Antibody variants against a bacterial multidrug transporter

A lysine on a strand of the multidrug transporter stood between two helical glutamates, with a loop phenylalanine close by, at the site where an antibody Fv was modelled. Structures and outcomes alike were computed rather than measured, with each change in binding reflecting how a structure predictor rated that variant's interface.

Target sequence: MAKLLFNITNGTNNPTKASLGFMLARTAVEEGHEVQVFLNADAVSLIRKPVLDSLVGLGTGKLSEHFNILVDAKVPIYVSAISCEIRGVTEKDLEEANSIKVFPKTLLNLSLQADRTFVY

Starting Fv: VH: QVQLQQSGPRLVRPSQTLSLTCAISGDSVSKIGSYWSWIRQSPSRGLEWLGRTHYYEGWRNDYAVSVKSRITVNPDTSRNQFTLQLNSVTPEDTALYYCARTLLTFEDFKYGVFDYWGQGTLVTVSS VL: QSALTQPASVSGSPGQSITISCTGTSSDPRRESYVNWYQQHPDKAPKVLLYETDTRASGVSSRFSGSKSGNTASLTISGLQAEDQADYHCSSEASGGQWVFGGGTKLTVL

Co-folded model of the target and the binder:
């Protein structure tokens, strides 16, 4: 069992990498690891319902399927407050996606505590 | 250095529209990461954030719930300024009005901080 | 929207320390809570002192410090000086993306 941090930076700009990051986080949970997800930059848009429900990666599957498994497993999903503000991710979006809005030093602290950090 | 210079009438009659202008120097109203707010201050309610505008893939506005039905904040890129319009004013809208900036960039992530303020305009709403 | 509650006034003598409270910051587990603090002298616009609860703005004396516990933030001014006589405001983000201010605290230096 390891502590794994997935820092996902791609969103609708690269659906395959965005879904890949979530798919690997899901896989890590299924392999019995402690998983945390951090959405930064373009990736914060992934928690908006229209995006979450429709995004599919080539060979990396449906975002919604990966996301639902992570939520069911109670994986913390952190989102950058700055990225949300700039991109108009709302309080309703955060509530509906069970996401936690945090500041940049939280990513640093999570990464310092993780055994491995993955960036997508 | 950023400076915010306010202008507009200081007396408005009830039911009319309060209009104020904030001219910007040292920054651009359309700079990504810059947020342009209106805030008012009265003895009974203290400081109240009213609304803001910013540019990211188009213009985006956020308004305080208390005034959302009556407020518009408009950017003007050609004059590098932004305006407040508050419709259907009552004497309870009498206040000292400020414009203010928040800068939210990778170099400066002071989230929710109003770092530059205009000089203030006391607007009285009365007959 | 939640209001931030501050005492209406506080006072202290030169050289003493005083603390101004700001209660009603978010306890929502879906966001990090924080407070920003502003100083406002008479007939002047507010000036930011602290942001993200405890980080001093550029040029602000180390006599100003901030902390938070639960839904209450605190501004502490040590080594009180005459020029500290001013109004002090806290601010934060309330639910629904609403920016809110406390009612303000008048600090009198005796």
């Amino acid at each position: 069992m390891a502590k794994l941090l997935f820092n996902i930076t791609n969103g609708t700009n690269n659906p395959t990498k965005a879904s890949l990051g979530f798919m690997l986080a899901r896989t890590a949970v299924e392999e019995g690891h402690e998983v945390q997800v951090f959405l930064n930059a373009d990736a914060v848009s992934l928690i908006r319902k229209p995006v979450l429900d429709s995004l599919v990666g080539l060979g990396t599957g449906k975002l919604s399927e990966h996301f639902n498994i992570l939520v069911d497993a109670k994986v913390p999903i952190y989102v950058s407050a700055i990225s949300c503000e700039i991109r108009g991710v709302t309080e309703k979006d955060l509530e509906e996606a069970n996401s936690i809005k945090v500041f940049p030093k939280t990513l640093l602290n999570l990464s310092l505590q993780a055994d491995r950090t993955f960036v997508y | 250095q950023v400076q915010l210079q306010q202008s507009g009438p200081r007396l408005v009659r009830p039911s009319q529209t309060l209009s104020l202008t904030c001219a910007i120097s040292g920054d651009s109203v359309s700079k990504i990461g810059s947020y342009w707010s209106w805030i008012r201050q009265s003895p009974s309610r203290g400081l109240e954030w009213l609304g803001r505008t910013h540019y990211y893939e188009g213009w985006r506005n956020d308004y305080a719930v208390s005034v959302k039905s009556r407020i518009t904040v408009n950017p003007d890129t050609s004059r590098n300024q932004f305006t407040l319009q508050l419709n259907s004013v009552t004497p309870e809208d009498t206040a000292l009005y400020y414009c203010a900036r928040t800068l939210l960039t990778f170099e400066d992530f002071k989230y929710g901080v109003f770092d530059y303020w205009g000089q203030g305009t006391l607007v009285t709403v009365s007959s | 929207q939640s209001a931030l509650t501050q005492p209406a006034s506080v006072s202290g003598s030169p050289g003493q320390s005083i603390t101004i409270s700001c209660t009603g910051t978010s306890s929502d587990p879906r966001r990090e809570s924080y407070v920003n603090w502003y100083q406002q002298h008479p007939d002047k616009a507010p000036k930011v002192l602290l942001y993200e609860t405890d980080t001093r703005a550029s040029g602000v004396s180390s006599r100003f410090s901030g902390s938070k516990s639960g839904n209450t933030a605190s501004l502490t001014i040590s080594g009180l000086q005459a020029e500290d006589q001013a109004d002090y405001h806290c601010s934060s983000e309330a639910s629904g993306g609403q920016w809110v201010f406390g009612g303000g605290t008048k600090l009198t230096v005796l």

H: and L: mark the antibody's heavy and light chains, and target residues carry no prefix. Numbering is sequential along each chain.

The first candidate carried L:R30->F and L:G96->Y. In CDR-L1, L:R30 had rested on E95 and shared a backbone hydrogen bond with K101, while L:G96 in CDR-L3 had grazed E91. With these mutations, the complex was predicted to be less stable than the start, which remained the incumbent. No reliable pose emerged, and the rings may have suited this acidic patch poorly.

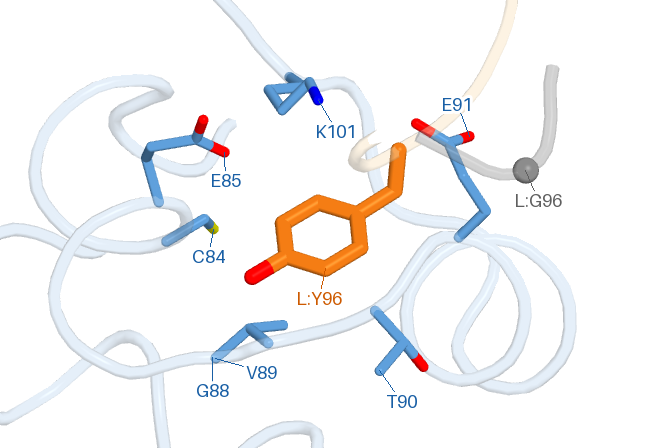
L:G96->Y is overlaid on the incumbent's pose, with the old residue gray, the new one orange and target residues, including E85, E91 and K101, blue. Here and below, any dashes link polar atoms that lie close in one sampled model; some don't hold up in repeat predictions, and the text doesn't count them.

Next came H:Y111->L and L:E32->R. In CDR-H3, H:Y111 had contacted A81, E85 and F103 and hydrogen-bonded to K101. L:E32 had lain against V102 and F103, bonding to T106 and the backbones of K101 and F103. The computed binding verdict was unfavorable. The pose was uncertain, but leucine lacked the hydroxyl, and arginine probably could not replace glutamate as a hydrogen-bond acceptor.

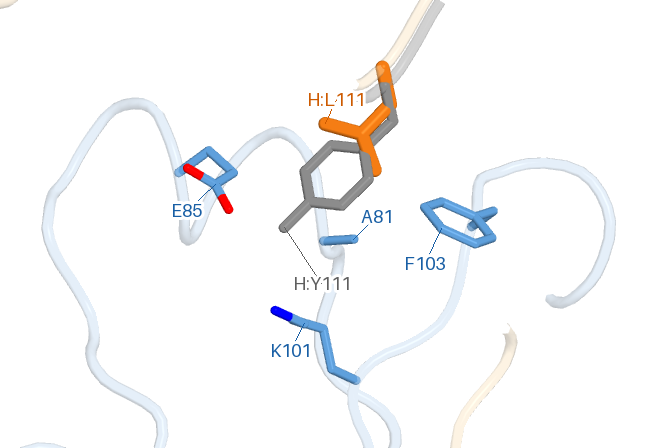
H:Y111->L is shown with A81, E85, K101 and F103.

The third candidate combined H:R60->Y, L:R31->K and L:E32->D. H:R60 in CDR-H2 had bonded to the R87 backbone, L:R31 had formed a salt bridge with E91, and L:E32 had reached T106. The binder's hold was expected to loosen. No dependable placement resulted, though aspartate may have been too short for glutamate's bonds.

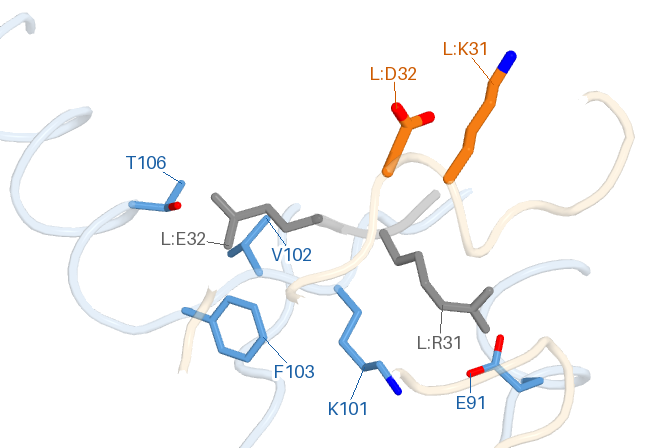
L:E32->D and L:R31->K are overlaid on the incumbent's pose near E91, K101, F103 and T106.

H:Y35->F, H:L104->Y and L:E52->T followed. H:Y35 in CDR-H1 had bonded to the E85 and I86 backbones, H:L104 had leaned on I82 and E85, and L:E52 in CDR-L2 had skimmed F103. Once these were in the sequence, predicted affinity was far higher, and this candidate became the incumbent. H:F35 and H:Y104 both lay against E85, L:T52 settled on F103, and H:F106 and H:Y111 replaced H:F109 on I82. Better packing around the helix and F103 plausibly outweighed the lost hydrogen bonds, although no mutation was isolated.

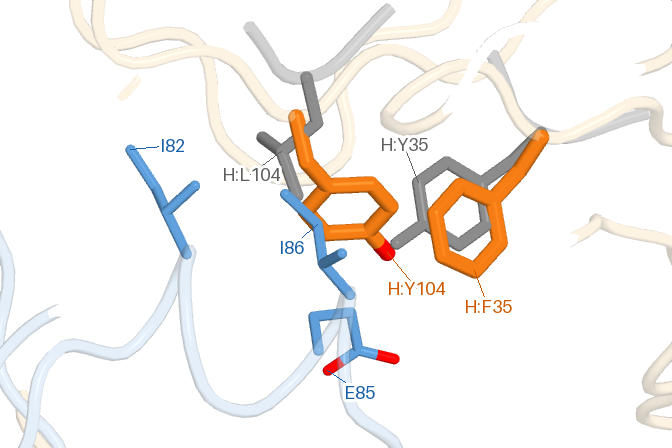
H:L104->Y and H:Y35->F are shown with I82, E85 and I86.

Two charge reversals, H:R60->D and L:R31->E, were made in the new incumbent, where H:R60 had brushed R87 and G88 and L:R31 had lain along K101. The modelled complex became less stable. The antibody sat differently, and neither acid held a lasting contact. Repulsion between L:E31 and nearby E91 may have contributed.

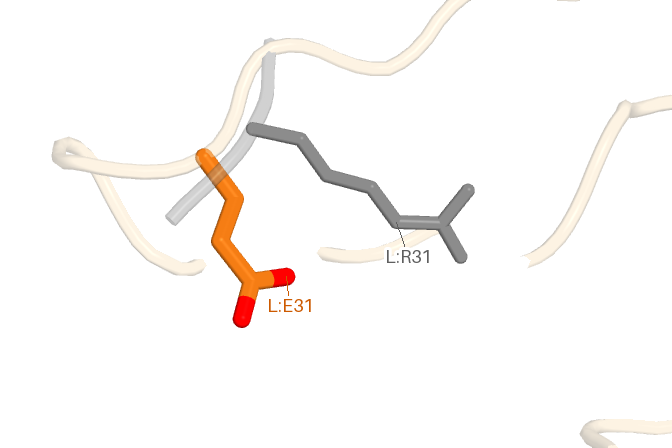
L:R31->E is shown with the incumbent superposed on the new pose and no target residue close enough to draw.

The sixth candidate introduced H:Y104->R, L:R31->D and L:G97->H, at positions that had met E85, K101 and, faintly, E91, respectively. The predicted verdict on binding was strongly unfavorable. Without a trustworthy pose the cause stayed open, but losing the ring on E85 and adding acid near E91 were both plausible costs.

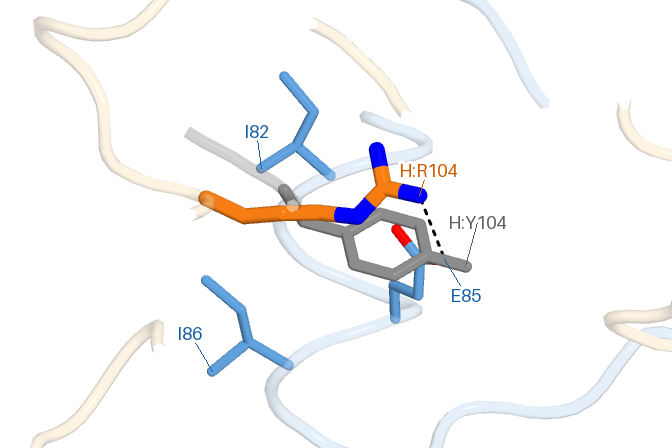
H:Y104->R is shown with I82, E85 and I86.

H:Y56->Q, L:E93->Y and L:G96->L were tried together. H:Y56 had covered I86 and R87, L:E93 had paired with K101 despite nearby E85, and the L:G96 backbone had bonded to E91. With all three present, the modelled hold loosened sharply. The binder could not be placed reliably, perhaps because it had given up both a packing ring and a salt bridge.

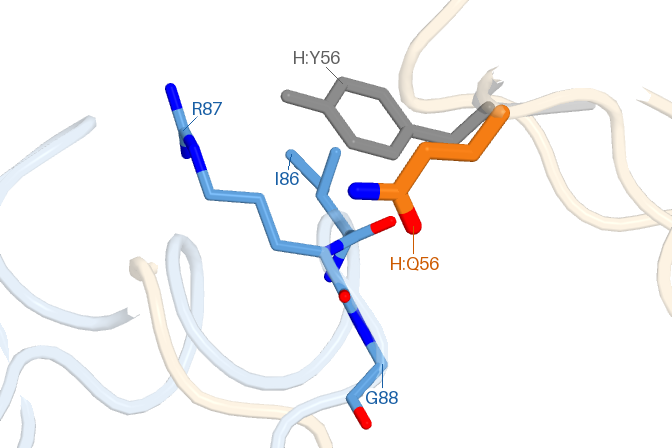
H:Y56->Q is overlaid on the incumbent's pose beside I86, R87 and G88.

H:R60->L and L:S95->D altered two marginal contacts, the first with R87 and G88 and the second with E91. Computed affinity was far lower. No clear pose formed, and such light contacts hardly explained the drop, though aspartate may have repelled E91.

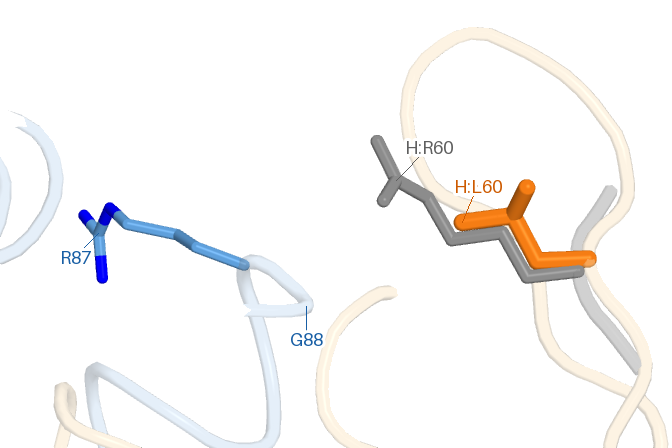
H:R60->L is overlaid on the incumbent's pose beside R87 and G88.

The ninth candidate paired H:Y111->F with L:E32->Y. H:Y111 had hydrogen-bonded to E85 and K101 amid its packing, and L:E32 had engaged K101 through F103 and T106. The complex was expected to be less stable. H:F111 kept the packing without the bonds, L:Y32 found no regular partner, and L:R30 lost E95 and K101. Ring packing apparently could not substitute for the polar network around the lysine.

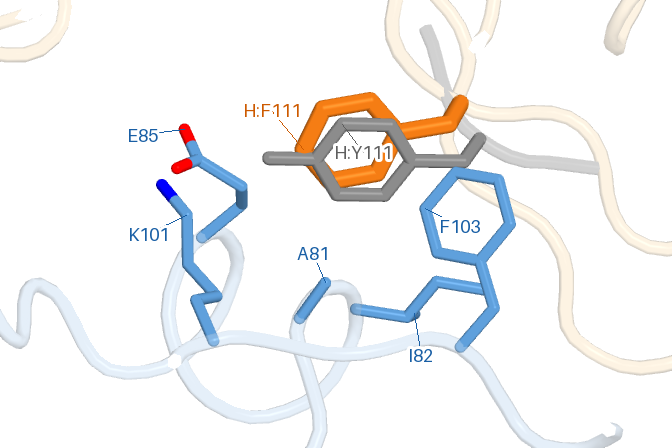
H:Y111->F is shown with A81, I82, E85, K101 and F103.

Next were H:G33->S, H:H54->F and L:R30->F. H:G33 had just reached I86, H:H54 had skimmed E85 and I86, and L:R30 had held E95 and the K101 backbone. The computed binding verdict was strongly unfavorable. The pose was unresolved, though removing positive charge beside E95 was a possible cost shared with the first candidate.

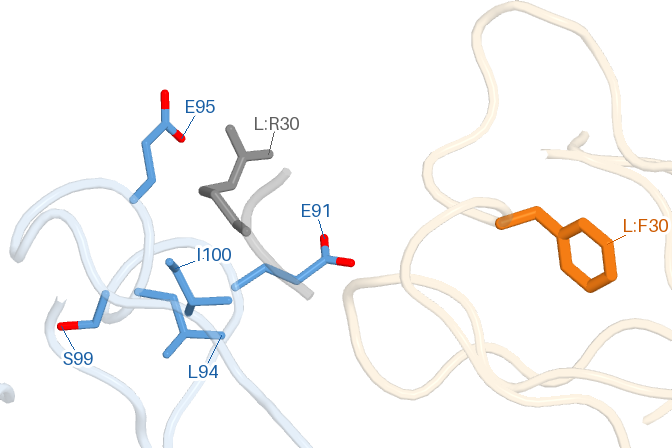
L:R30->F is overlaid on the incumbent's pose near E91, L94, E95 and I100.

L:E32->F and L:T52->M changed two residues that had lain against F103, the glutamate also bonding to its backbone, K101 and T106. The hold was predicted to loosen. L:M52 stayed on F103, but L:F32 made no persistent contact and L:R30 again left E95 and K101, suggesting that the glutamate helped seat CDR-L1.

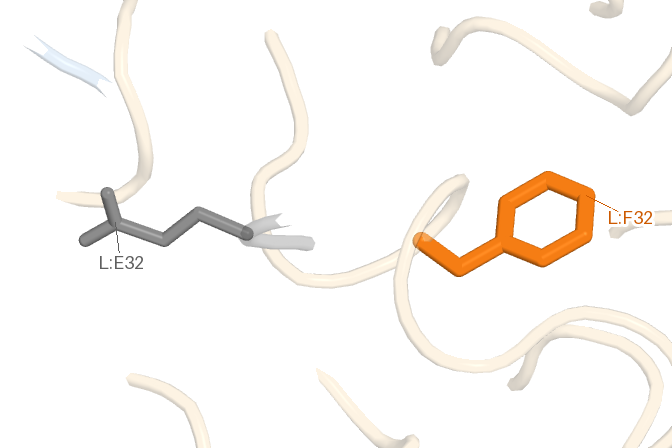
L:E32->F is shown with the incumbent superposed on the new pose and no target residue within drawing range.

The twelfth candidate joined H:Y56->Q with L:E32->F, replacing the ring on I86 and R87 and the glutamate along K101 through F103. With both in the sequence, predicted affinity was far lower. The pose changed and neither new residue kept a partner, probably because both chains had lost an anchor.

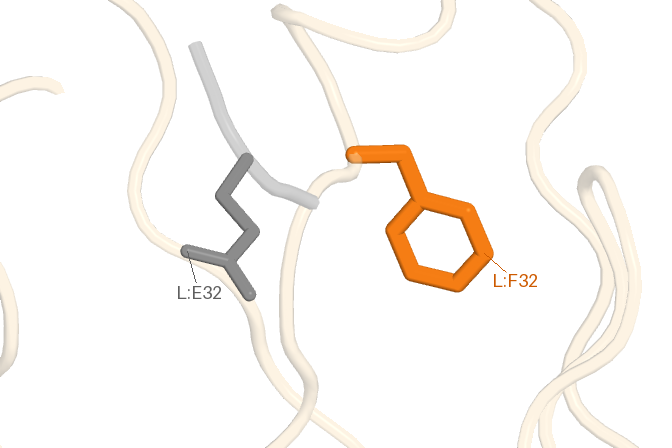
L:E32->F appears with the incumbent laid onto the new pose and no target residue near enough to include.

H:G112->I, L:R31->Y and L:G97->S followed. H:G112 had lacked a regular contact, L:R31 had rested on K101, and L:G97 had grazed E91. The computed complex was less stable. L:Y31 lay against E91 and K101, while H:I112 and L:S97 added nothing. H:Y104 took over I82 from H:F106, and H:Y111 left A81, so the isoleucine may have reshaped CDR-H3.

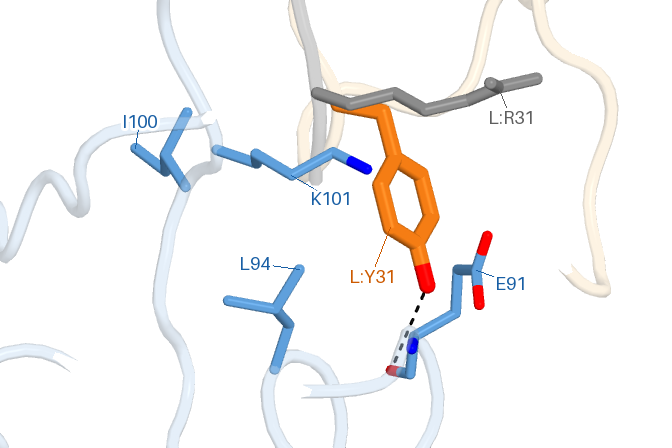
L:R31->Y is shown with E91, L94, I100 and K101.

Another candidate carried H:F106->Y, L:P29->V and L:R31->Y, where the old residues had respectively covered I82, brushed I100 and leaned on K101. The predicted binding verdict was about neutral, and the incumbent stayed. H:Y106 contacted I82 and P104 and hydrogen-bonded to N40, S80 and S83. However, L:V29 and L:Y31 made little or no contact, and L:R30 and L:E32 lost their backbone bonds to K101. Gains and losses may have cancelled.

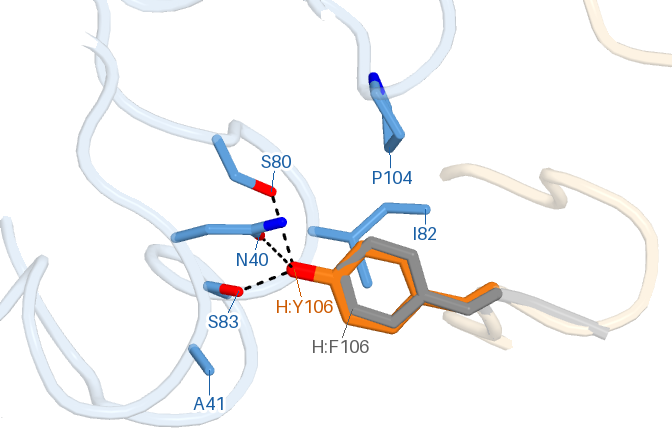
H:F106->Y is shown with N40, S80, I82, S83 and P104.

H:H54->Y and H:R60->L both fell in CDR-H2, at residues that had lightly touched the stretch from E85 to G88. The hold was expected to loosen greatly. No credible pose was available to explain why.

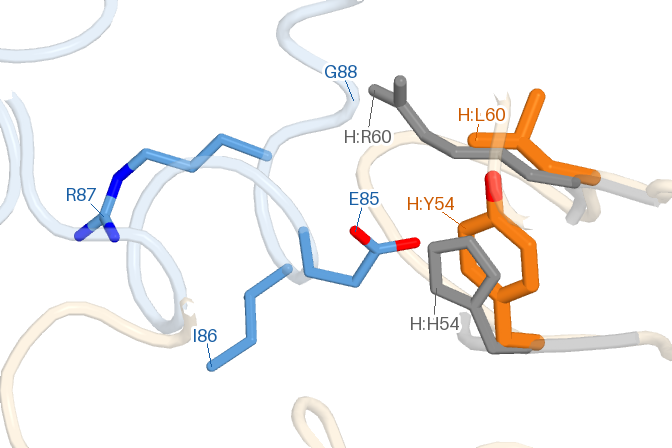
H:R60->L and H:H54->Y are overlaid on the incumbent's pose beside E85, I86, R87 and G88.

H:F106->E and L:P29->R replaced the ring on I82 and the proline at the edge of I100. Once they were in, computed affinity was far higher, and this candidate became the incumbent. H:E106 formed a salt bridge with R87, bonded to S83 and lay against I86, while L:R29 only grazed I100. H:Y56 left I86 for G88 and a bond to the R87 backbone, H:E57 paired with R48, and H:R52 lost its bridge to E85. The contacts pointed to charge pairing at H:E106, but a contribution from replacing the proline could not be excluded.

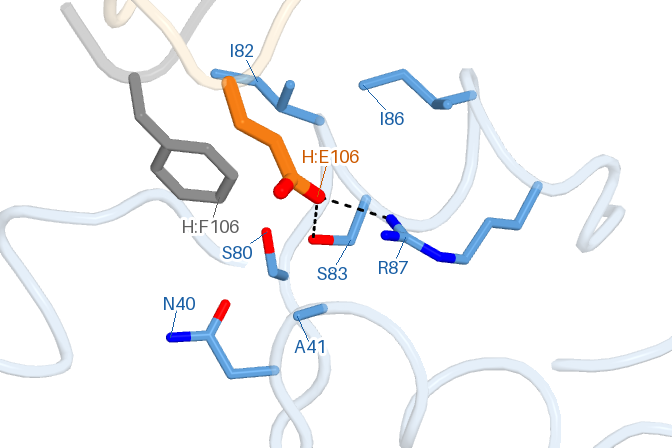
H:F106->E is shown with I82, S83, I86 and R87.

That incumbent received H:R60->L, L:R31->H and L:S33->N. H:R60 had bonded to the G88 backbone, L:R31 had bridged to E91, and L:S33 had skimmed F103. The complex was predicted to be far less stable. The antibody moved, putting H:L60 on V51 and S54 and L:H31 on K49 and D53, with L:N33 unengaged. Losing both arginines may have released the earlier pose.

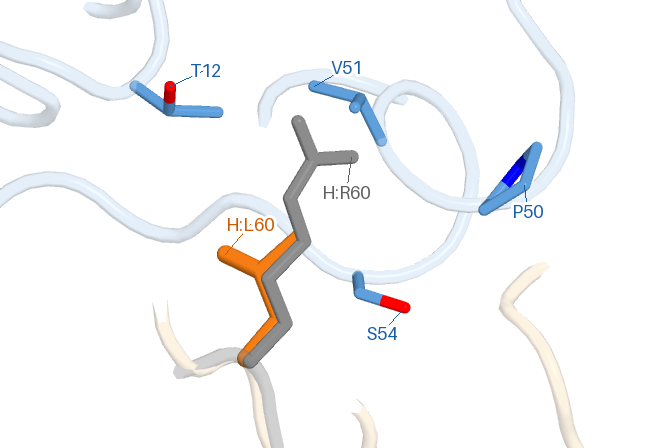
H:R60->L is shown near T12, P50, V51 and S54, with the incumbent superposed on the new pose.

The best design overall carried H:Y35->F, H:L104->Y, H:F106->E, L:P29->R and L:E52->T. It had a confidently modelled interface and was predicted to bind far better than the start.

Final Fv: VH: QVQLQQSGPRLVRPSQTLSLTCAISGDSVSKIGSFWSWIRQSPSRGLEWLGRTHYYEGWRNDYAVSVKSRITVNPDTSRNQFTLQLNSVTPEDTALYYCARTLYTEEDFKYGVFDYWGQGTLVTVSS VL: QSALTQPASVSGSPGQSITISCTGTSSDRRRESYVNWYQQHPDKAPKVLLYTTDTRASGVSSRFSGSKSGNTASLTISGLQAEDQADYHCSSEASGGQWVFGGGTKLTVL

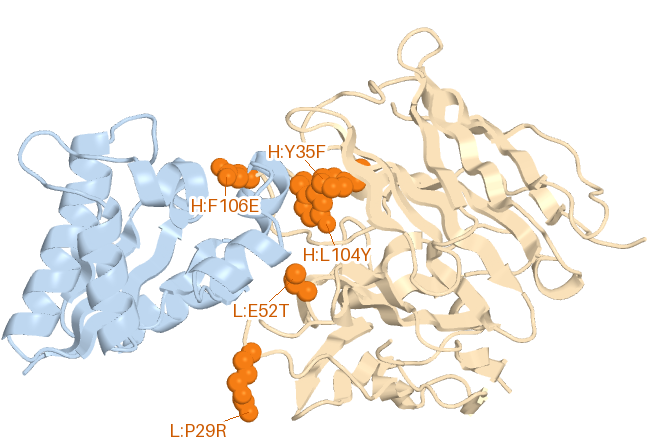
The whole final complex is shown with the target pale blue, the binder pale orange and side chains that differ from the start as orange spheres.

The predictions favored aromatic packing on the A81 to R87 helix, with tyrosines at H:56, H:104 and H:111, the last also bonding to E85 and K101. They favored acids facing the basic residues, with H:E106 at R87, H:E57 at R48, L:E93 at K101 and L:D54 at K105, and arginines at L:30 and L:31 facing the acidic patch of E91 and E95. Around F103, the preferred arrangement had L:Y34 and a small neutral L:T52, with glutamate at L:32 bonding to the target backbone and T106.

Because mutations always came in groups, the cautions were inferences. The predictions argued against replacing L:E32, H:R60, H:Y56 or H:Y111, putting a ring at L:30 or bulk at L:96 or L:97, and adding acids near E91.